# Interface mutations in a minibinder against a putative bacterial endonuclease

An arginine projects from a helix of the target, a putative bacterial endonuclease, placing a positive charge beside a leucine-rich patch. A 94-residue minibinder is modelled across this surface and the neighbouring strands.

Target sequence: MSDWFVYVLRCGDGSLYTGITTDVARRLAEHASGGPRAAKYLRGRGPLELAFSVPVGGKSAALSLEGWIKRLPKRRKELFVTGLLLWPGQG

Starting binder sequence: SPAFWFLRNGPSGRSLKPYAEILADIYREGDYDVIDFEAFSVEQLEDALAFIRYGERLIAAASDELVSPRVRRGALRVLRAYRERVERLLRERA

Modelled complex:
Amino acid sequence: MSDWFVYVLRCGDGSLYTGITTDVARRLAEHASGGPRAAKYLRGRGPLELAFSVPVGGKSAALSLEGWIKRLPKRRKELFVTGLLLWPGQG
Amino acid sequence: SPAFWFLRNGPSGRSLKPYAEILADIYREGDYDVIDFEAFSVEQLEDALAFIRYGERLIAAASDELVSPRVRRGALRVLRAYRERVERLLRERA
């Protein structure tokens, strides 16, 4: 059974994009390609750089953490990708 | 652990400047409590210490074009204060 990951990308304009996947390297390559498998939000926002990723196990846990990250104010989201903010269920 | 992922994927490249700028803002505003280290477990404090030390190295080594001297100074002061706090908490809980 594949682990689900939460990941965060740094976009060319300095913004952060949060997603989930079972394969971070594949997903980043898909986004960087700009093709139909890339997220629409990320088209034209390259170059993309991985800022953070963590395995979280199941998809439900990954969706929960993804939602929590997306709701963070920008300042706290920046601190989160450094690993200095705790998230629900960490441990 | 989060420390392992951070050390591979943390504030390098284009993430270093925003990281340093947020820390410099904390220095300028005195808002150190945005991170509540008292709530961290021993394992989380150990992870935080690794994150802090890595951030210190990266920010100290960054070019002035990437991280201005003013931002660098403020960011390093905050990271030093956080490192001292985390180290103290780890000693207290030893």
């Amino acid at each position: 059974m594949s682990d689900w990951f939460v990941y965060v990308l740094r976009c060319g304009d300095g913004s952060l994009y949060t997603g989930i996947t079972t394969d971070v390297a594949r997903r980043l390559a898909e986004h960087a390609s700009g093709g139909p498998r890339a997220a629409k939000y990320l088209r034209g926002r390259g170059p993309l750089e991985l800022a953070f990723s963590v395995p979280v196990g199941g998809k439900s846990a990954a969706l929960s953490l993804e939602g929590w990250i997306k709701r963070l104010p920008k300042r706290r989201k920046e601190l989160f990708v450094t690993g200095l903010l705790l998230w629900p269920g960490q441990g | 652990s989060p420390a392992f992922w951070f050390l591979r994927n943390g504030p390098s490249g284009r993430s270093l400047k925003p990281y340093a700028e947020i820390l410099a803002d904390i220095y300028r505003e005195g808002d150190y409590d945005v991170i509540d280290f008292e709530a961290f477990s021993v394992e989380q404090l150990e992870d935080a210490l690794a994150f802090i030390r890595y951030g210190e190295r990266l920010i100290a080594a960054a070019s002035d074009e990437l991280v201005s001297p003013r931002v660098r100074r403020g960011a390093l002061r905050v990271l030093r204060a956080y490192r001292e706090r985390v180290e103290r908490l780890l000693r207290e809980r030893a």

Initially, that arginine, target Arg75, pairs with binder Glu29. Binder Val34, Ile35, Phe40 and Phe51 cover the target's Leu79, Leu84 and Leu86, while binder Arg14 reaches the strands. All structures and outcomes here are computed, and none comes from an assay. Each trial is compared with the reference, the best design up to that point.

## Trial 1: Asp31→Ala

Asp31→Ala makes the modelled interaction much weaker. This binder loop residue only grazes target Arg75, yet without it the binder cannot be placed reliably. Lost charge attraction or an altered loop shape may be responsible.

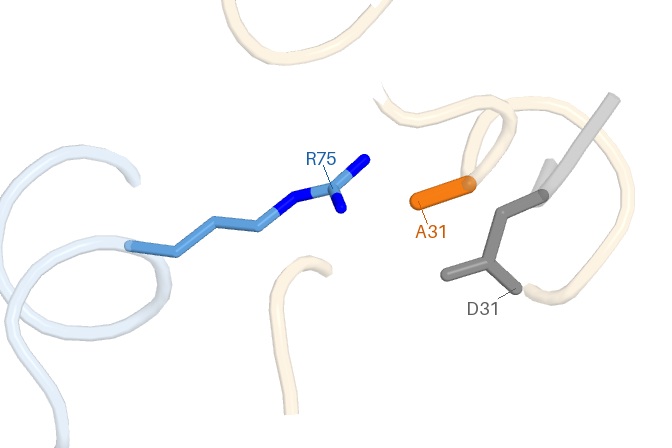
Asp31→Ala near target Arg75, overlaid on the earlier pose, with the old side chain gray, the new one orange and target residues blue. The close-ups each come from a single predicted structure, whose polar contacts are dashed; the discussion ignores those that don't recur across predictions.

## Trial 2: Arg14→Tyr, Ile22→Glu and Gln44→Thr

Together, Arg14→Tyr, Ile22→Glu and Gln44→Thr rank far lower. In the reference, binder Arg14 hydrogen-bonds to the target backbone at Arg10, Cys11 and Pro47. Binder Ile22 lies against target Arg75, Glu78 and Leu79, and binder Gln44 against target Leu86. The variant yields no dependable complex, and no single mutation can be blamed.

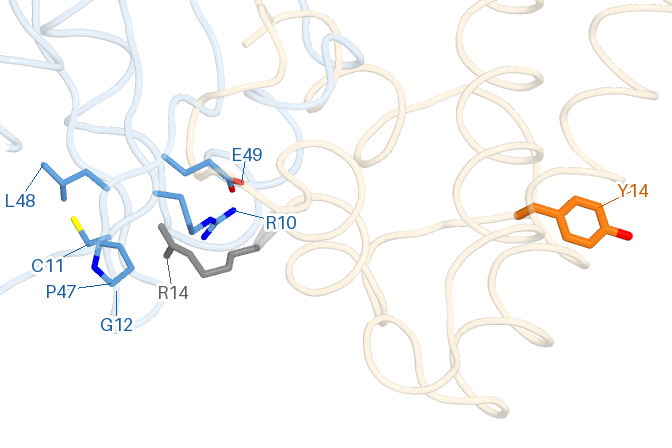
Arg14→Tyr, overlaid on the earlier pose, beside target Arg10, Cys11, Pro47 and Glu49.

## Trial 3: Gly13→Pro

Gly13→Pro is predicted to be harmless, but offers no gain and is not kept. Either residue just brushes target Glu49, although binder Arg14 loses its hydrogen bond to the backbone of target Cys11. Position 13 begins the binder's second helix, where a proline ring is generally easy to accommodate.

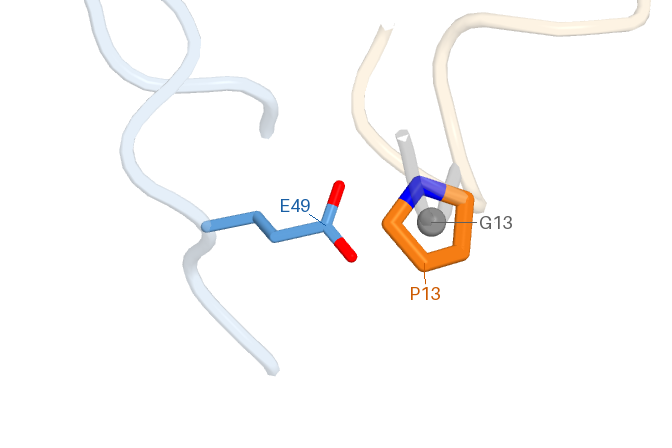
Gly13→Pro beside target Glu49.

## Trial 4: Trp5→Phe

Trp5→Phe ranks about level with the reference, which stays in place. In the binder's first helix, tryptophan rests on target Ser53, whereas phenylalanine meets target Trp87. Binder Leu7 gains contact with target Thr82 as binder Phe51 leaves target Leu84, so gains and losses may cancel.

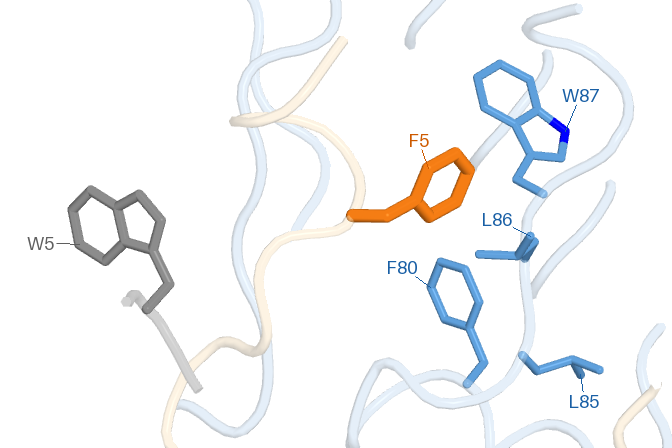
Trp5→Phe near target Phe80, Leu85, Leu86 and Trp87, with the old binder overlaid on the new pose.

## Trial 5: Arg14→Leu

With Arg14→Leu, the design is far less likely to bind, by the model. No convincing placement remains. Leucine cannot replace the hydrogen bonds that arginine's guanidinium group donates to the target backbone, suggesting that these help anchor the binder's second helix.

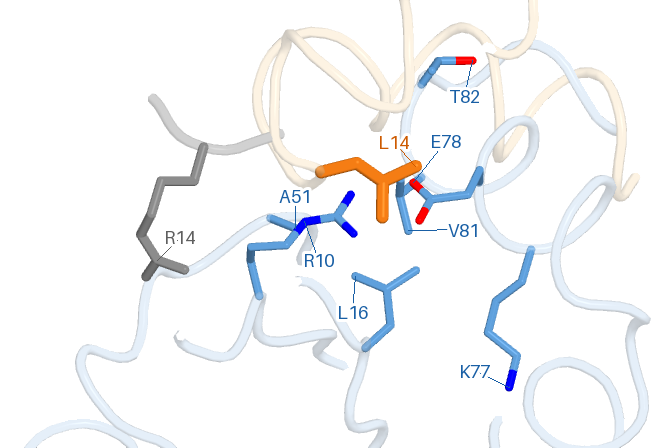
Arg14→Leu, overlaid on the earlier pose, with target Arg10, Leu16, Glu78 and Val81.

## Trial 6: Pro18→Ala

Pro18→Ala ranks far higher and becomes the reference. Proline presses against target Arg10, while alanine only skims target Arg10 and Glu78, and binder Ile26 now reaches target Arg75. Unlike position 13, this site lies inside the second helix, where proline interrupts backbone hydrogen bonding. Alanine probably lets the helix form and seat more regularly.

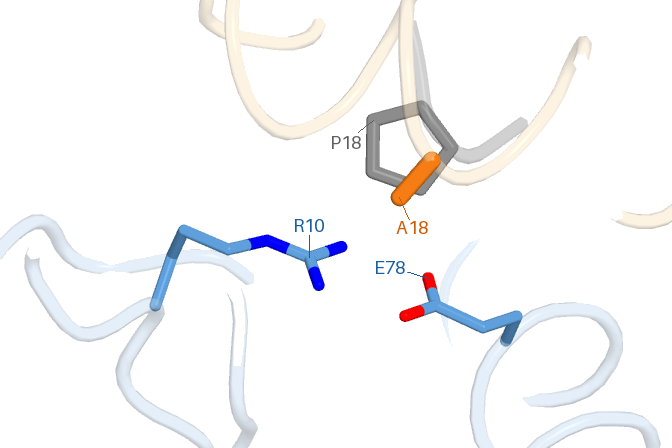
Pro18→Ala beside target Arg10 and Glu78.

## Trial 7: Val34→Met

The modelled interaction gets weaker with Val34→Met. In the binder's loop, valine nestles against target Arg76 and Leu79, and its backbone hydrogen-bonds to Arg76. Methionine contacts target Arg75 and Leu79 and loses that bond, perhaps because its longer side chain displaces the loop.

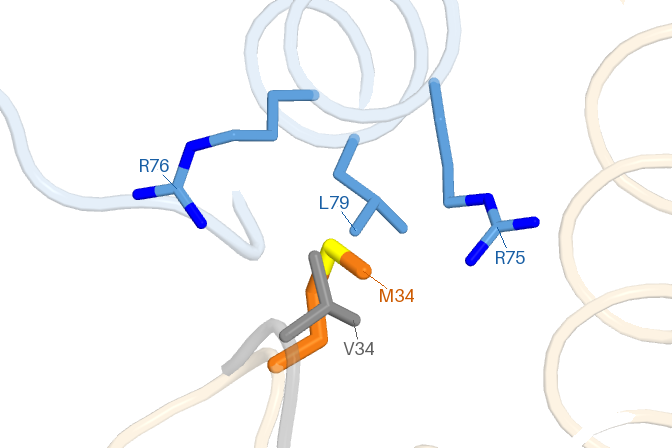
Val34→Met with target Arg75, Arg76 and Leu79.

## Trial 8: Leu23→Thr

Leu23→Thr is predicted to be harmful. Leucine's marginal contact with target Leu79 disappears, and the effects spread: binder Ile26 and Glu29 lose their packing and salt bridge with target Arg75, and binder Phe51 replaces Phe6 against target Thr82. The leucine may support the second helix and so position its neighbours.

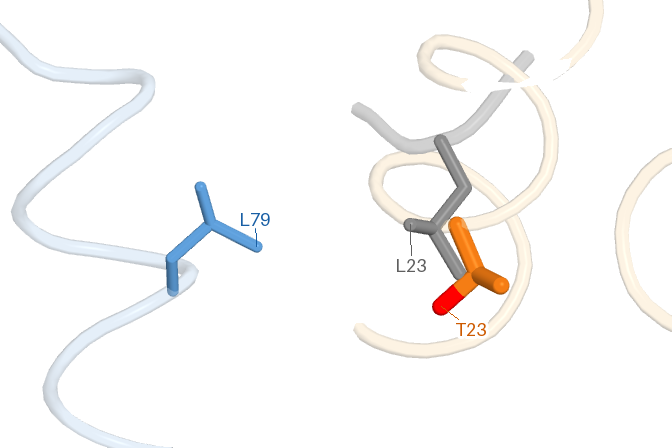
Leu23→Thr near target Leu79.

## Trial 9: Arg14→Thr

Arg14→Thr ranks lower. Threonine still touches target Arg10, but lacks the reference arginine's hydrogen bonds to the backbone of target Cys11 and Pro47 and its salt bridge to Glu49. Binder Ser12 and Ser15 gain hydrogen bonds to that glutamate, which may partly offset the shorter side chain.

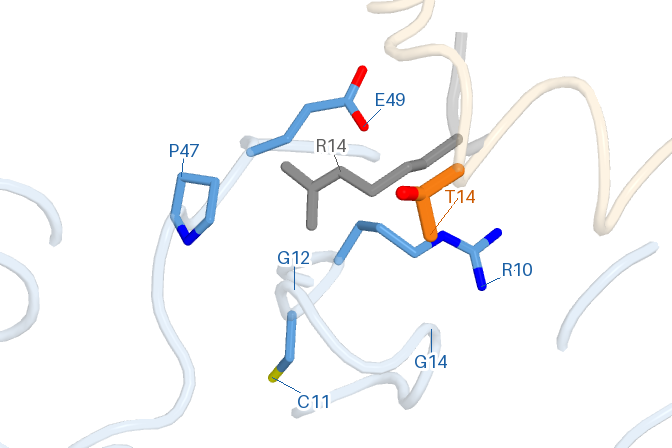
Arg14→Thr with target Arg10, Cys11, Pro47 and Glu49.

## Trial 10: Arg14→Ile

Arg14→Ile greatly weakens the modelled interaction, leaving the binder's position uncertain. Isoleucine branches as threonine does but has no polar group. As with leucine, a hydrocarbon side chain appears poorly matched to the target's backbone carbonyls and Glu49.

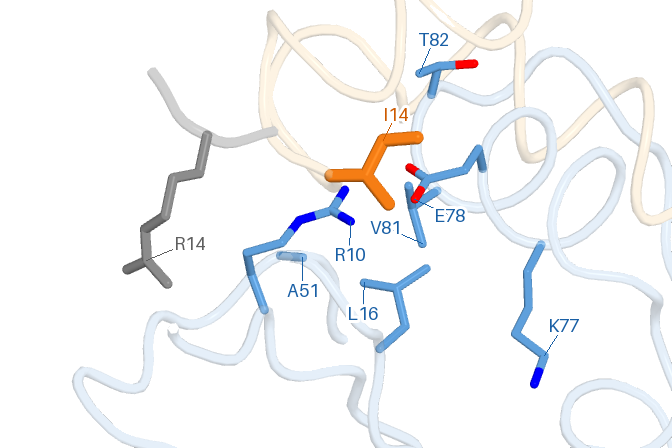
Arg14→Ile, overlaid on the earlier pose, with target Arg10, Leu16, Glu78 and Val81.

## Trial 11: Trp5→Phe

Applied to the reference carrying Ala18, Trp5→Phe ranks lower. Both rings now lie on target Leu50, Ala51 and Phe52, and binder Pro2 gains contact with that phenylalanine, so the contacts do not explain the drop. Since the same mutation is neutral in trial 4, the larger ring's value may depend on how the first helix sits.

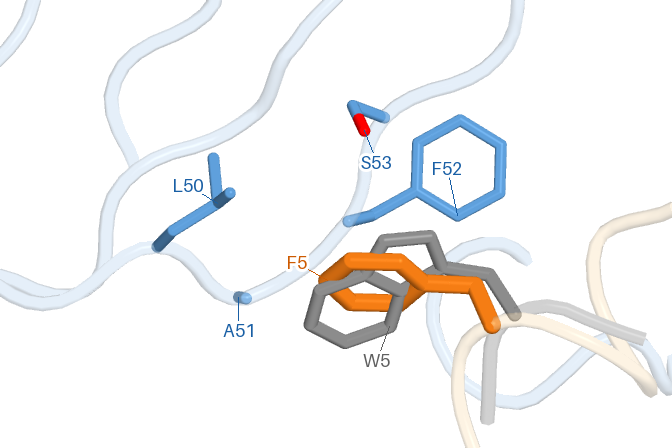
Trp5→Phe against target Leu50, Ala51, Phe52 and Ser53.

## Trial 12: Ala3→Leu, Arg14→Lys and Ala18→Glu

By the model, combining Ala3→Leu, Arg14→Lys and Ala18→Glu makes binding far less likely. No reliable arrangement emerges. Larger residues replace alanines lying close to target Gly83 (position 3) and target Arg10 and Glu78 (position 18). Lysine keeps arginine's charge but not its hydrogen-bonding geometry. Any of these changes could contribute.

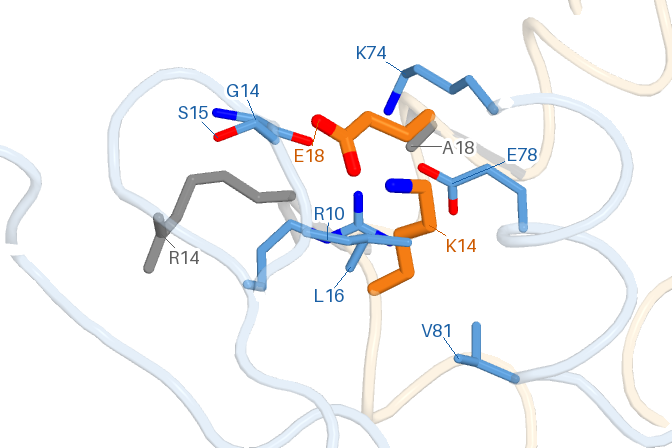
Arg14→Lys and Ala18→Glu, overlaid on the earlier pose, near target Arg10, Lys74 and Glu78.

## Trial 13: Ile22→Thr

Ile22→Thr strengthens the modelled interaction and is carried forward. Threonine keeps the second helix against target Arg75 and Glu78 and adds Leu79, which binder Ile26 now also reaches. A small, uncharged, partly polar side chain may suit this boundary between charged and hydrophobic surface.

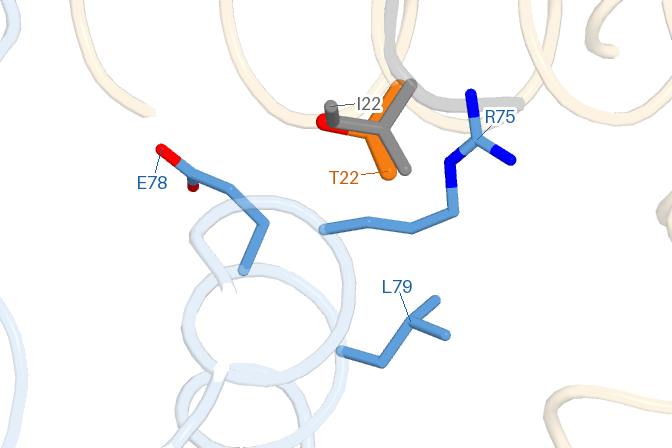
Ile22→Thr against target Arg75, Glu78 and Leu79.

## Trial 14: Phe4→Ser, Tyr19→Phe and Phe51→Ile

Phe4→Ser, Tyr19→Phe and Phe51→Ile are predicted to be helpful as a set, and all enter the reference. Binder position 4 has no persistent target contact before or after. Binder Phe19 keeps target Thr82 and adds Leu84, while Ile51, in the binder's third helix, keeps target Gly83 and Leu84 and adds Thr82. Closer nonpolar packing is a plausible cause, but the individual contributions are unresolved.

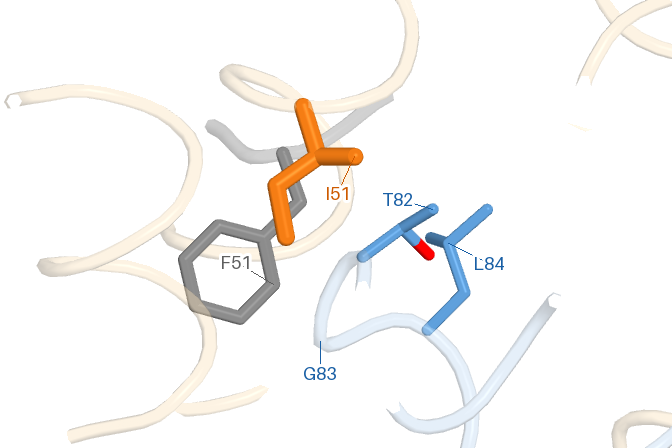
Phe51→Ile against target Thr82, Gly83 and Leu84.

## Trial 15: Arg14→Gly, Phe40→Ile and Ile51→Leu

The variant with Arg14→Gly, Phe40→Ile and Ile51→Leu ranks far lower. Binder positions 40 and 51 keep their target partners, but glycine gives up arginine's hydrogen bonds and salt bridge, and binder Pro2 leaves target Trp87. Earlier single mutations make position 14 the likeliest cause, although this trial does not isolate it.

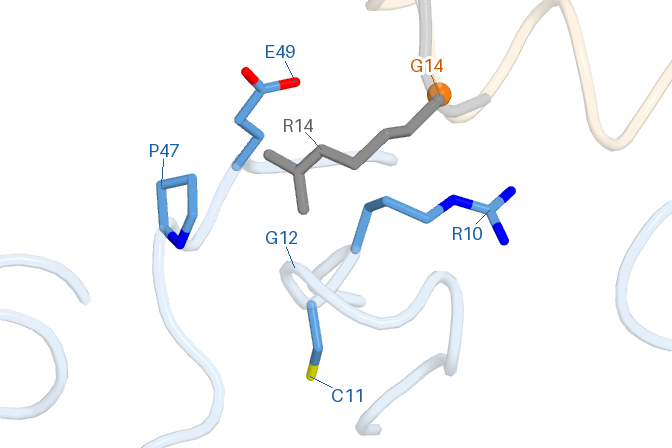
Arg14→Gly with target Arg10, Cys11, Gly12, Pro47 and Glu49.

## Trial 16: Asp25→Leu

Asp25→Leu is predicted to be very harmful. The aspartate, in the binder's second helix, makes only glancing contact with target Arg75, too little to explain why the variant has no well-defined complex. As with binder Asp31, negative charge near that arginine may matter even without close contact.

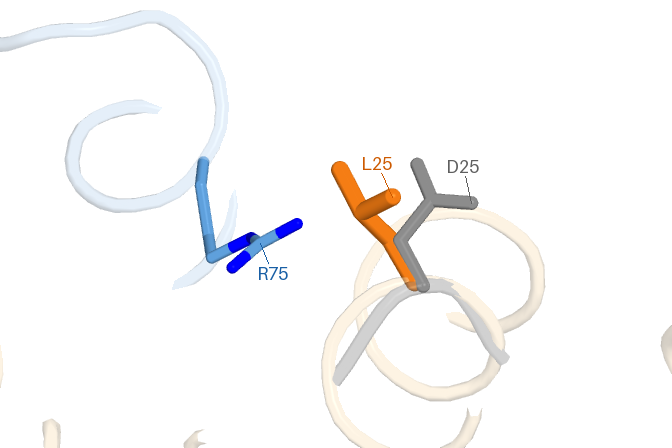
Asp25→Leu, overlaid on the earlier pose, near target Arg75.

## Trial 17: Ile35→Tyr

With Ile35→Tyr, the modelled interaction becomes much weaker. Either side chain contacts target Leu79 and Leu84, but neighbouring binder Val34 comes away from target Arg76. The bulky ring may fit these leucines poorly and shift the binder's loop.

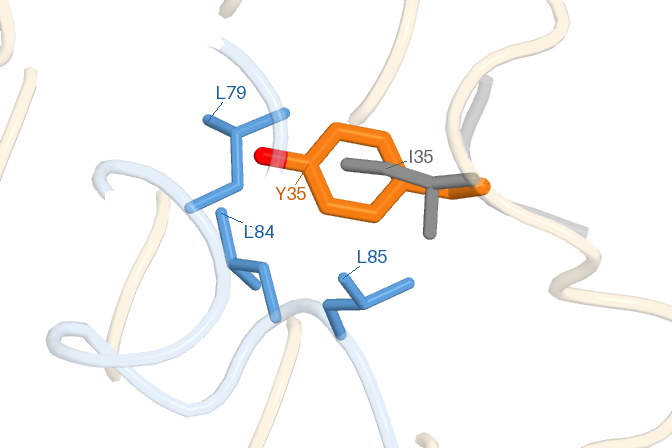
Ile35→Tyr with target Leu79, Leu84 and Leu85.

## The design with Phe4→Ser, Pro18→Ala, Tyr19→Phe, Ile22→Thr and Phe51→Ile

The best design overall comes from trial 14 and includes the mutations of trials 6 and 13. It ranks far above the start, and its interface is predicted with confidence.

Final binder sequence: SPASWFLRNGPSGRSLKAFAETLADIYREGDYDVIDFEAFSVEQLEDALAIIRYGERLIAAASDELVSPRVRRGALRVLRAYRERVERLLRERA

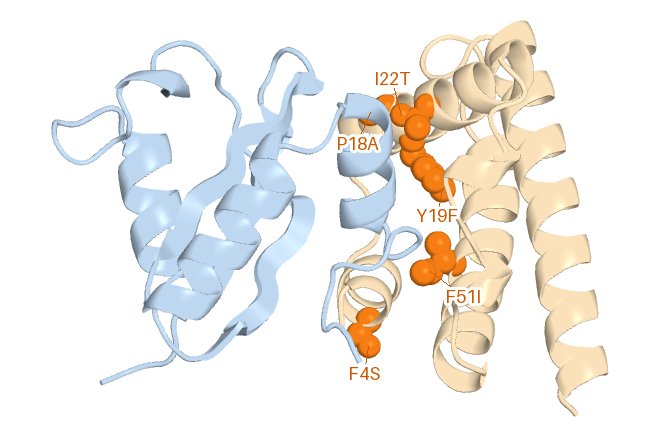
The whole final complex, with the target pale blue, the binder pale orange and side chains that differ from the start as orange spheres.

## What this target wants from a binder

The predictions favor arginine at binder position 14, where it reaches target Glu49 and the backbone of Cys11 and Pro47. Every variant lacking it ranks lower. They also favor acidic residues around target Arg75: binder Glu29 and Asp31 form salt bridges with it in the final model, and Asp25 is worth keeping nearby.

Over the target's Leu79, Thr82 and Leu84, the favored binder surface is nonpolar, with compact Val34 and Ile35 alongside Phe19 and Ile51, the latter pair supported only as part of a combined change. Tryptophan is preferred at binder position 5 once it lies along the target's strand. In the binder's second helix, the predictions favor alanine at 18, threonine at 22 and leucine at 23.

By the same predictions, a design should avoid proline inside that helix, nonpolar replacements for Arg14, Asp25 or Asp31, and longer or bulkier side chains at loop positions 34 and 35.